Side-chain changes in a minibinder against the LivF transport protein

The target is LivF, a branched-chain amino acid transport ATP-binding protein from Micrococcales: MLEVKNVSAYYGDAQALEDVSLTLPDTGITAFLGPNAAGKTTTLKVISGLIRPASGSVWFEGEDITRLTPMKRVDLGIVQVPEGRKLFGSRTVEDNLLLGGYTSRKDGKTKERLDYVYECFPRLLERRTQEAGLLSGGEQQMVAIGRGLMARPKVLMIDEMSLGLAPVVVEQMFELIGSIATSDMSVLLVEQHVQNALEVANVGTVIEGGQTRLTGTAEELLASDVVRESYFGG

The starting design is a 71-residue minibinder: MEGEMNSPRDKAYYIAYLYSDYEVFDGVKGNMPKDEKLAKKIAEKLLEYVKNLDDDDVDNDKVQEILDEFR

Co-folded model of the target and the binder:
Amino acid sequence: MLEVKNVSAYYGDAQALEDVSLTLPDTGITAFLGPNAAGKTTTLKVISGLIRPASGSVWFEGEDITRLTPMKRVDLGIVQVPEGRKLFGSRTVEDNLLLGGYTSRKDGKTKERLDYVYECFPRLLERRTQEAGLLSGGEQQMVAIGRGLMARPKVLMIDEMSLGLAPVVVEQMFELIGSIATSDMSVLLVEQHVQNALEVANVGTVIEGGQTRLTGTAEELLASDVVRESYFGG
Amino acid sequence: MEGEMNSPRDKAYYIAYLYSDYEVFDGVKGNMPKDEKLAKKIAEKLLEYVKNLDDDDVDNDKVQEILDEFR
């Protein structure tokens, strides 16, 4: 279980998060929803150790991890798939995937993880030696997710996977995320597409203005006026 | 042999991937990334900083400062 407990955070003097809380169960898909600039990416950076909170804490499996470095959090299985894919476009598909497994590179299981990624994404195997920058947007998103899987995540945080993709590709990617969520992995799905995200998520949290607004089941959130006003009215 | 990532460039790419917004290296589709020379410079600078540190002693602000030199 990953827990963000009452986190406040700043960029210099500008407050980005105010008393934000978020709980991820051990398994399943949690939606993390909010408009642009609501604090979604900042919250992921706090979980990843890239931003130290001014107050509050981050807990994983009953331990306070707030002061652990980003590399140590990846070693614990806390892995982020960043917005915009952020591939090294001049490197091959396979090189980008292998990079994701950097912290575990000496455990003798890199080939096993790579084979698993290619099983999830057969199209990447077909293109494993192509430069990643020459792939379609959907294929680049597959590389970004596969790169995350190479780190053997217990928590996989996916930041706006659907951005810039055609609707049919978005639907395929959400179905794939549902299929790779396992009994031993928790997925945090950060999205603007409320309907698509809540169709695959078990629970969700809404953030706005750097503050937690509402937490509930997917059903409760779809019925909520808060979700309707934040996404459909704004 | 087993796909190990041990070159200084591999470490630099990983640190930049993990610690930065990734704007330092390759662009998204349609952007041609800069060359091996830039990646090597970043790798050398990051390695010099981290080579004698335990993971607990790596300062996120210092890593960001180093990466910002190349933006």

All structures here are modeled, so read every effect on binding as a prediction rather than a measurement.

The binder starts with its second helix lying across the site. There the target offers nonpolar surface at L98, L99 and Y102, at F88, and at L50, P70 and M71, with basic residues such as K45, K72, K86 and R105 nearby. Each variant is made from the best design so far and compared with it, and mutated positions always belong to the binder.

E4→I + D10→V replaces two acids at the fringe of the interface, where E4 grazes target R105 and D10 grazes target L99 and Y102. Under this variant, interaction with the target is predicted to be strongly disfavored. No reliable bound structure emerges, so neither mutation can be singled out.

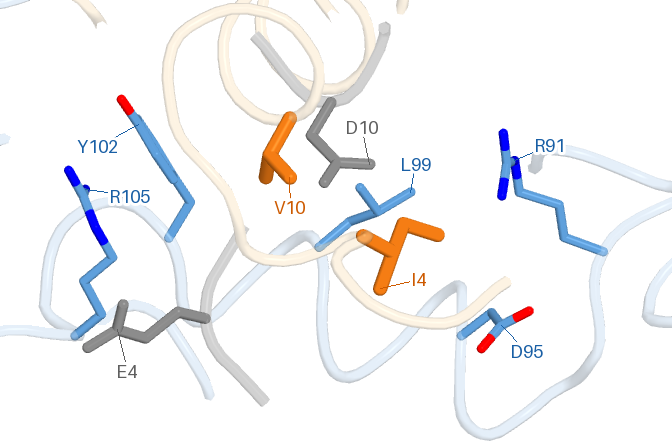
D10→V + E4→I, with old side chains in gray, new ones in orange, and target residues including L99, Y102 and R105 in blue. These views use one predicted model apiece and draw its polar contacts as dashes; the text counts only contacts that most of the models share.

R9→Y + L18→V changes an arginine with no stable target contact and a leucine resting against target P70, M71 and V74. The binder's predicted hold is about unchanged, and the starting design stays. Y9 finds no partner, V18 keeps P70 and M71 but misses V74, and binder Y17 loses target P82. The V74 contact therefore looks dispensable.

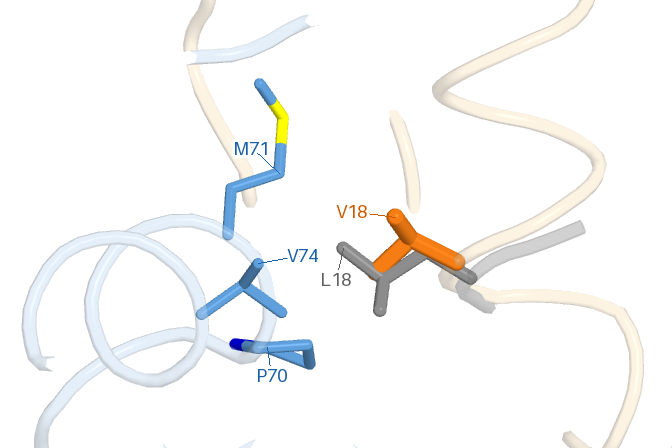
L18→V with target P70, M71 and V74.

D10→M + Y17→L alters the fringe aspartate along with a tyrosine that lies against target P82, F88 and R147. Predicted engagement wanes, and the binder has no dependable placement. Leucine may be unable to span the surface that the ring covers, though the methionine could also be responsible.

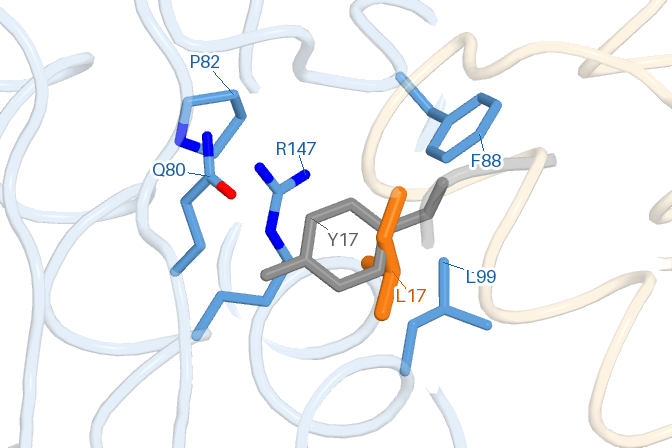
Y17→L with target Q80, P82, F88, L99 and R147.

E2→W + E36→R swaps glutamates in the first and third helices, neither in steady contact with the target. Interaction is predicted to be heavily disfavored, with no trustworthy complex. The contacts do not explain this, although a more positive binder might be a poor match for a site bordered by basic residues.

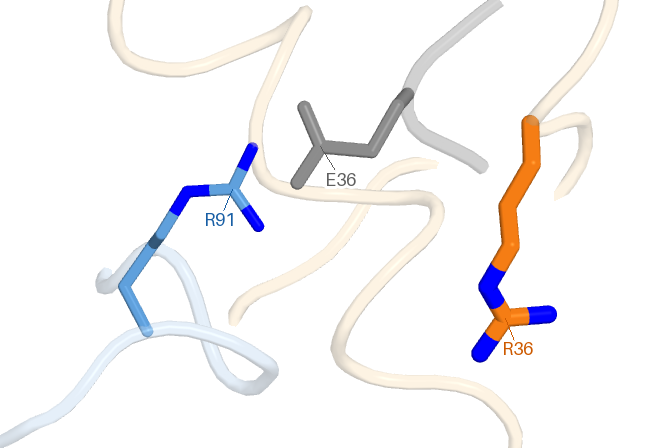
E36→R, overlaid on the earlier design's pose, with target R91.

D10→K + Y22→D reverses the charge beside target L99 and Y102 and removes a loop tyrosine that leans on target K86. The predicted hold is much weaker, and no clear binding mode remains. A lysine may be unwelcome near target R105, but its effect cannot be separated from the loss of the ring.

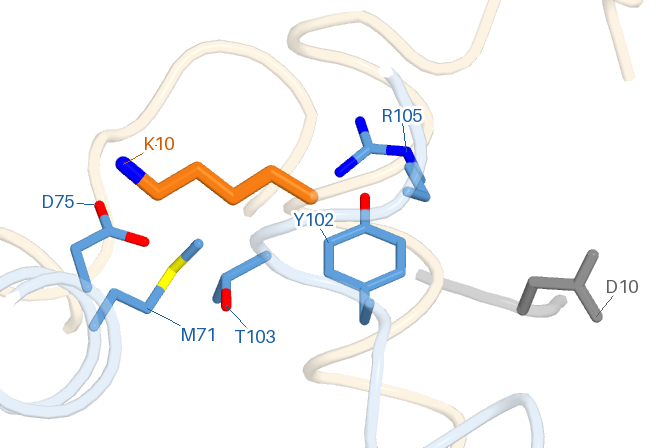
D10→K, overlaid on the earlier design's pose, with target M71, Y102, T103 and R105.

D10→F changes only the aspartate that skims target L99 and Y102. Predicted engagement intensifies, and this becomes the best design so far. F10 sits against target L98, L99 and Y102, and the binder shifts. Its M1 reaches L98, its M5 trades L99 and Y102 for target R105 and T110, and its Y17 leaves target P82. The likely reason for the gain is that a nonpolar ring covers a greasy patch that a carboxylate could not cover without shedding water. The earlier valine and methionine each came with a second mutation, so they do not show whether a ring is essential.

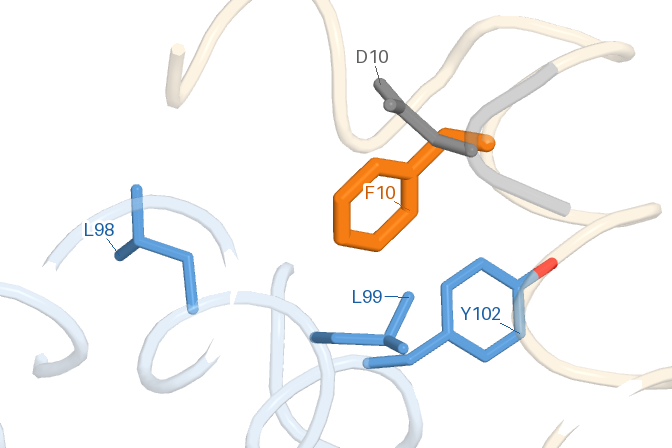
D10→F with target L98, L99 and Y102.

With F10 carried forward, N6→S + K11→H changes an asparagine that hydrogen-bonds to target R105 and a lysine lying along target Y102. Interaction is expected to be strongly disfavored, and the binder cannot be placed with confidence. Serine may be too short for the bond, or histidine a poor substitute for lysine's flexible hydrocarbon stem.

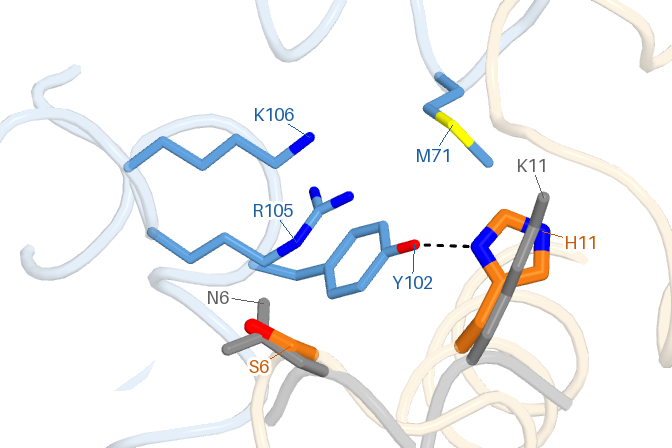
K11→H + N6→S with target M71, Y102, R105 and K106.

Y13→L replaces a ring that rests on target F88. The modeled hold is essentially unchanged, and the mutation is not kept. L13 still meets F88 and adds target R91, while binder Y17 loses its packing and backbone hydrogen bond with target K86. Position 13 seems to need nonpolar bulk more than aromatic character.

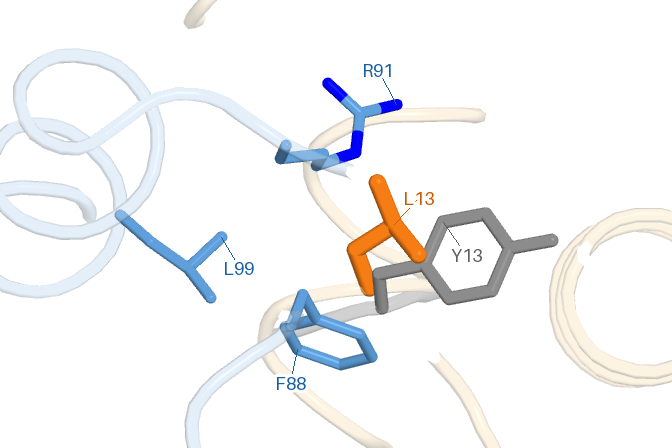
Y13→L with target F88, R91 and L99.

K11→I + N60→Y changes the lysine on target Y102 and a fourth-helix asparagine that hydrogen-bonds to the backbone of target L50. Computed engagement falls sharply, leaving no reliable complex to inspect. Both variants that replace K11 fare badly, which suggests that the lysine matters, but neither isolates it.

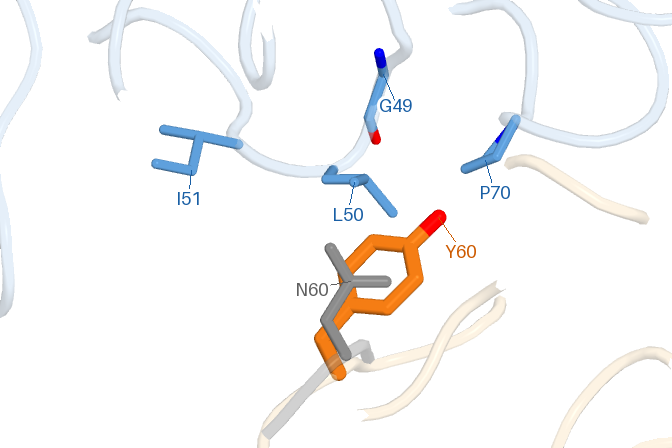
N60→Y, overlaid on the earlier design's pose, with target G49, L50, I51 and P70.

Y19→T shortens a second-helix residue that touches target P70. Under this variant, interaction is predicted to be disfavored. T19 touches target L50 instead, and binder Y17 regains target P82 but loses its backbone hydrogen bond with target K86. Threonine probably covers too little of this nonpolar edge, and its branched shape is also less suited to a helix.

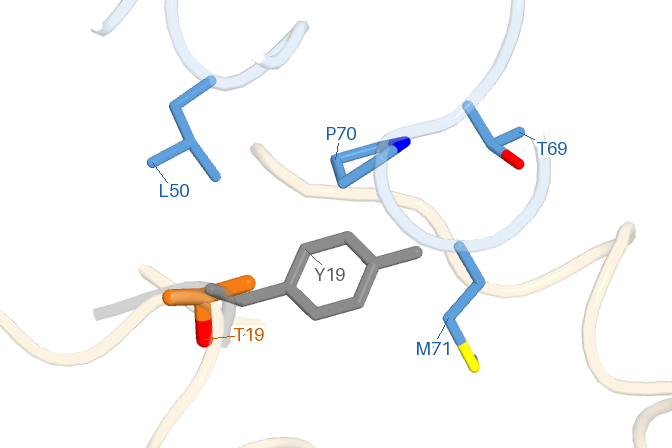
Y19→T with target L50, T69, P70 and M71.

F10→Y adds a hydroxyl to the ring seated on target L98, L99 and Y102. The binder's predicted hold is weaker, so F10 stays. Y10 hydrogen-bonds to the backbone of L99 and still touches L99 and Y102, but gives up L98. Binder M5 also loses target T110, while binder N60 gains target P70. Apparently the new hydrogen bond does not repay the lost packing and the cost of taking a hydroxyl out of water.

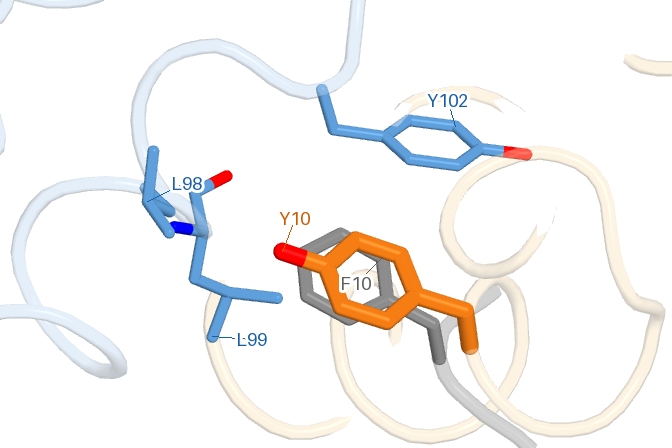
F10→Y with target L98, L99 and Y102.

M5→D puts an acid in place of a methionine that stretches across target L98, G101, R105 and T110. Modeled engagement wanes. D5 only brushes target Y102 and R105, and binder Y17 loses its backbone hydrogen bond with target K86. No salt bridge forms despite the nearby arginine, suggesting that reach and nonpolar surface count for more here than opposite charge.

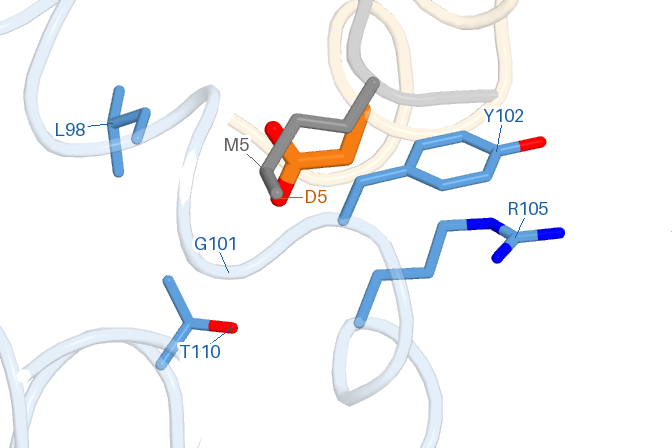
M5→D with target L98, G101, Y102, R105 and T110.

E2→F replaces a glutamate in only glancing contact with target T110 and K111. Interaction is predicted to be favored, and F2 joins F10 in the best design so far. The new ring lies against target F88, R91, D95 and L99. Elsewhere, binder Y22 gains target E83 and binder M1 leaves target L98. The ring plausibly extends the nonpolar cover from L99 toward F88. Tryptophan here may have been too large, or its variant may have suffered from the accompanying E36→R.

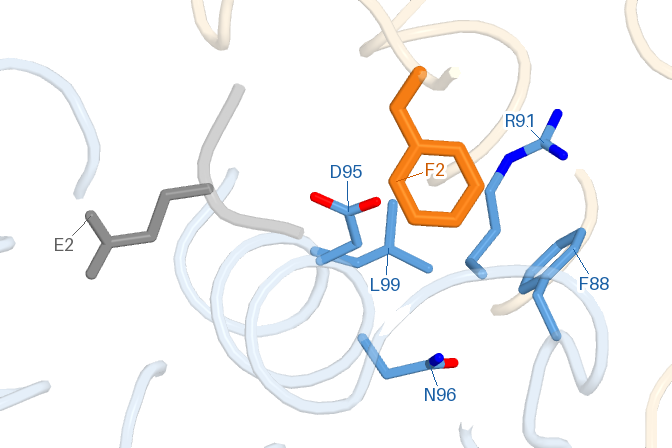
E2→F, with the old binder overlaid on the new pose, beside target F88, R91, D95, N96 and L99.

M5→S trims the methionine, which now touches target G101, R105 and T110. The computed hold is far weaker. S5 makes only a backbone hydrogen bond with R105, and the binder shifts. Its F2 loses target F88, its N6 loses the hydrogen bond to R105, and its L18 loses target V74. Taken with the aspartate result, this suggests that the long side chain braces the first helix in a way that short polar ones cannot.

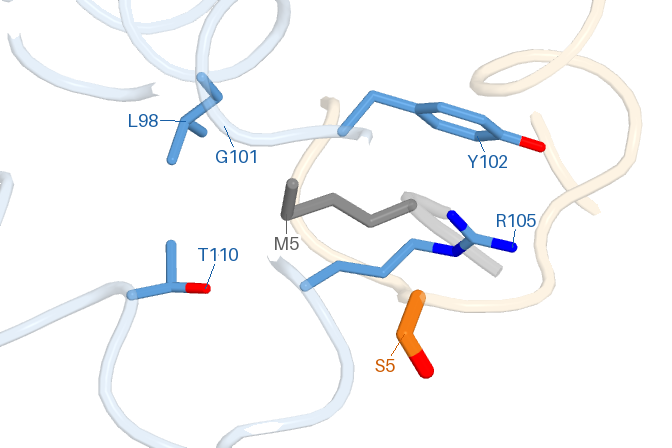
M5→S with target L98, G101, Y102, R105 and T110.

N31→F + D55→Y puts rings at two loop positions. N31 shares a backbone-to-backbone hydrogen bond with target G84, while D55 touches target M71 and Y102, hydrogen-bonds to Y102 and forms a salt bridge with target R105. Predicted engagement declines. Neither ring finds a lasting contact, and the binder moves. Its Y17 and S20 lose backbone hydrogen bonds with target K86, although its D21 gains a salt bridge there. Losing the aspartate's well-matched polar partners is a likely cost, but the change at position 31 may contribute.

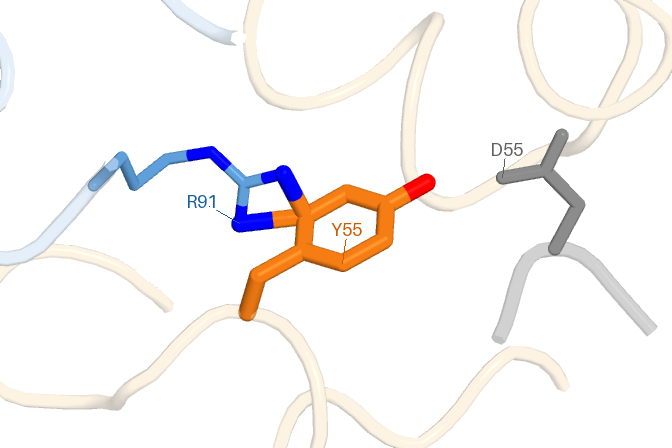
D55→Y, with the old binder overlaid on the new pose, shown with target R91.

Y14→F + D55→W removes the hydroxyl from a tyrosine set among target M71, L99, Y102 and T103, and replaces the aspartate paired with target Y102 and R105. Interaction is predicted to be greatly disfavored, with no credible bound arrangement. This again fits a role for D55, while leaving open whether Y14 needs its hydroxyl.

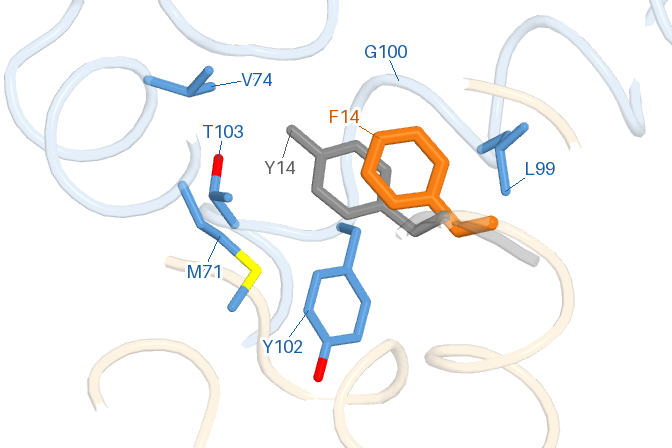
Y14→F, overlaid on the earlier design's pose, with target M71, L99, Y102 and T103.

D35→Y + Q64→F puts rings on the third and fourth helices, at positions with no stable target contact. The binder's predicted hold is much stronger, and both mutations are kept. Y35 lies against target K86 and F64 against target L50. Binder Y17 moves from K86 to target P82, binder Y19 gains L50, and binder D21 gains a backbone hydrogen bond with target K45, while binder L18 loses target V74. The rings probably widen the interface by covering a lysine stem and a leucine, though neither can be credited alone.

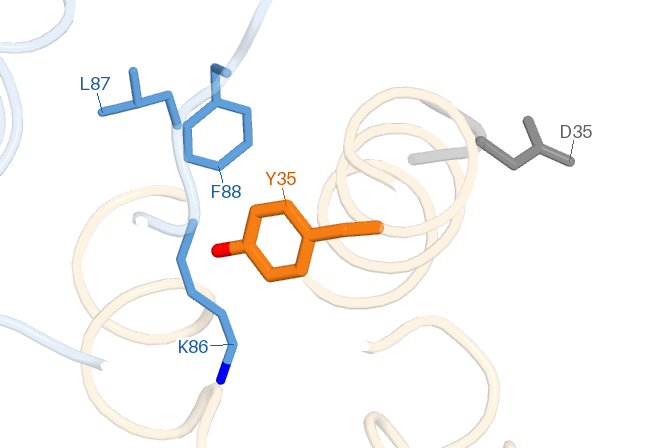
D35→Y, with the old binder overlaid on the new pose, beside target K86, L87 and F88.

The best design overall carries E2→F + D10→F + D35→Y + Q64→F and is predicted to bind far better than the start: MFGEMNSPRFKAYYIAYLYSDYEVFDGVKGNMPKYEKLAKKIAEKLLEYVKNLDDDDVDNDKVFEILDEFR

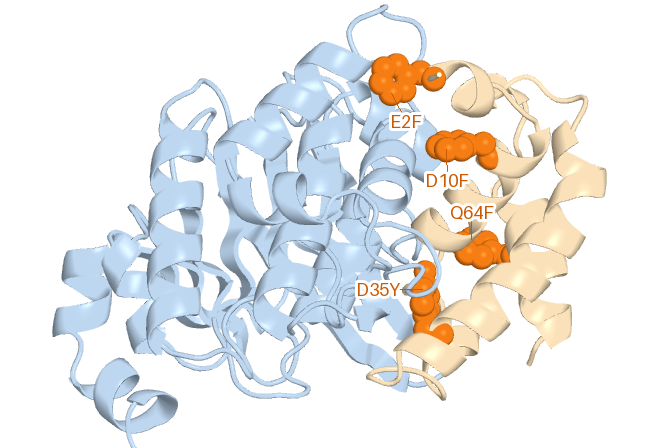
The whole final complex, with the target in pale blue, the binder in pale orange, and side chains that differ from the start as orange spheres.

For this target, the predictions favor a helix of large, mostly nonpolar side chains across the middle of the site. Binder F10 and Y14 cover the patch around target L99 and Y102, with binder K11 alongside. Binder Y13 meets target F88, Y17 reaches target P82 and R147, and L18 and Y19 cover the area around target P70. Leucine at 13 and valine at 18 appear tolerated.

Around that helix, the predictions favor a long methionine at 5 and the pair of rings at 35 and 64, facing target K86 and L50. Phenylalanine at 2 helps when introduced, although it is not among the final model's steady contacts. Polar residues fit where they have partners: in that model, binder N6 and D55 pair with target R105, binder D21 with target K86, binder D56 with target K72, and binder E36 with target G89 and S90.

The predictions argue most directly against short polar residues at 5, a hydroxyl on the ring at 10, and threonine at 19. Paired mutations also advise caution about replacing binder K11, Y17 or D55, or turning acids into bases. Added rings look most useful where they reach uncovered nonpolar surface without displacing an existing polar pairing.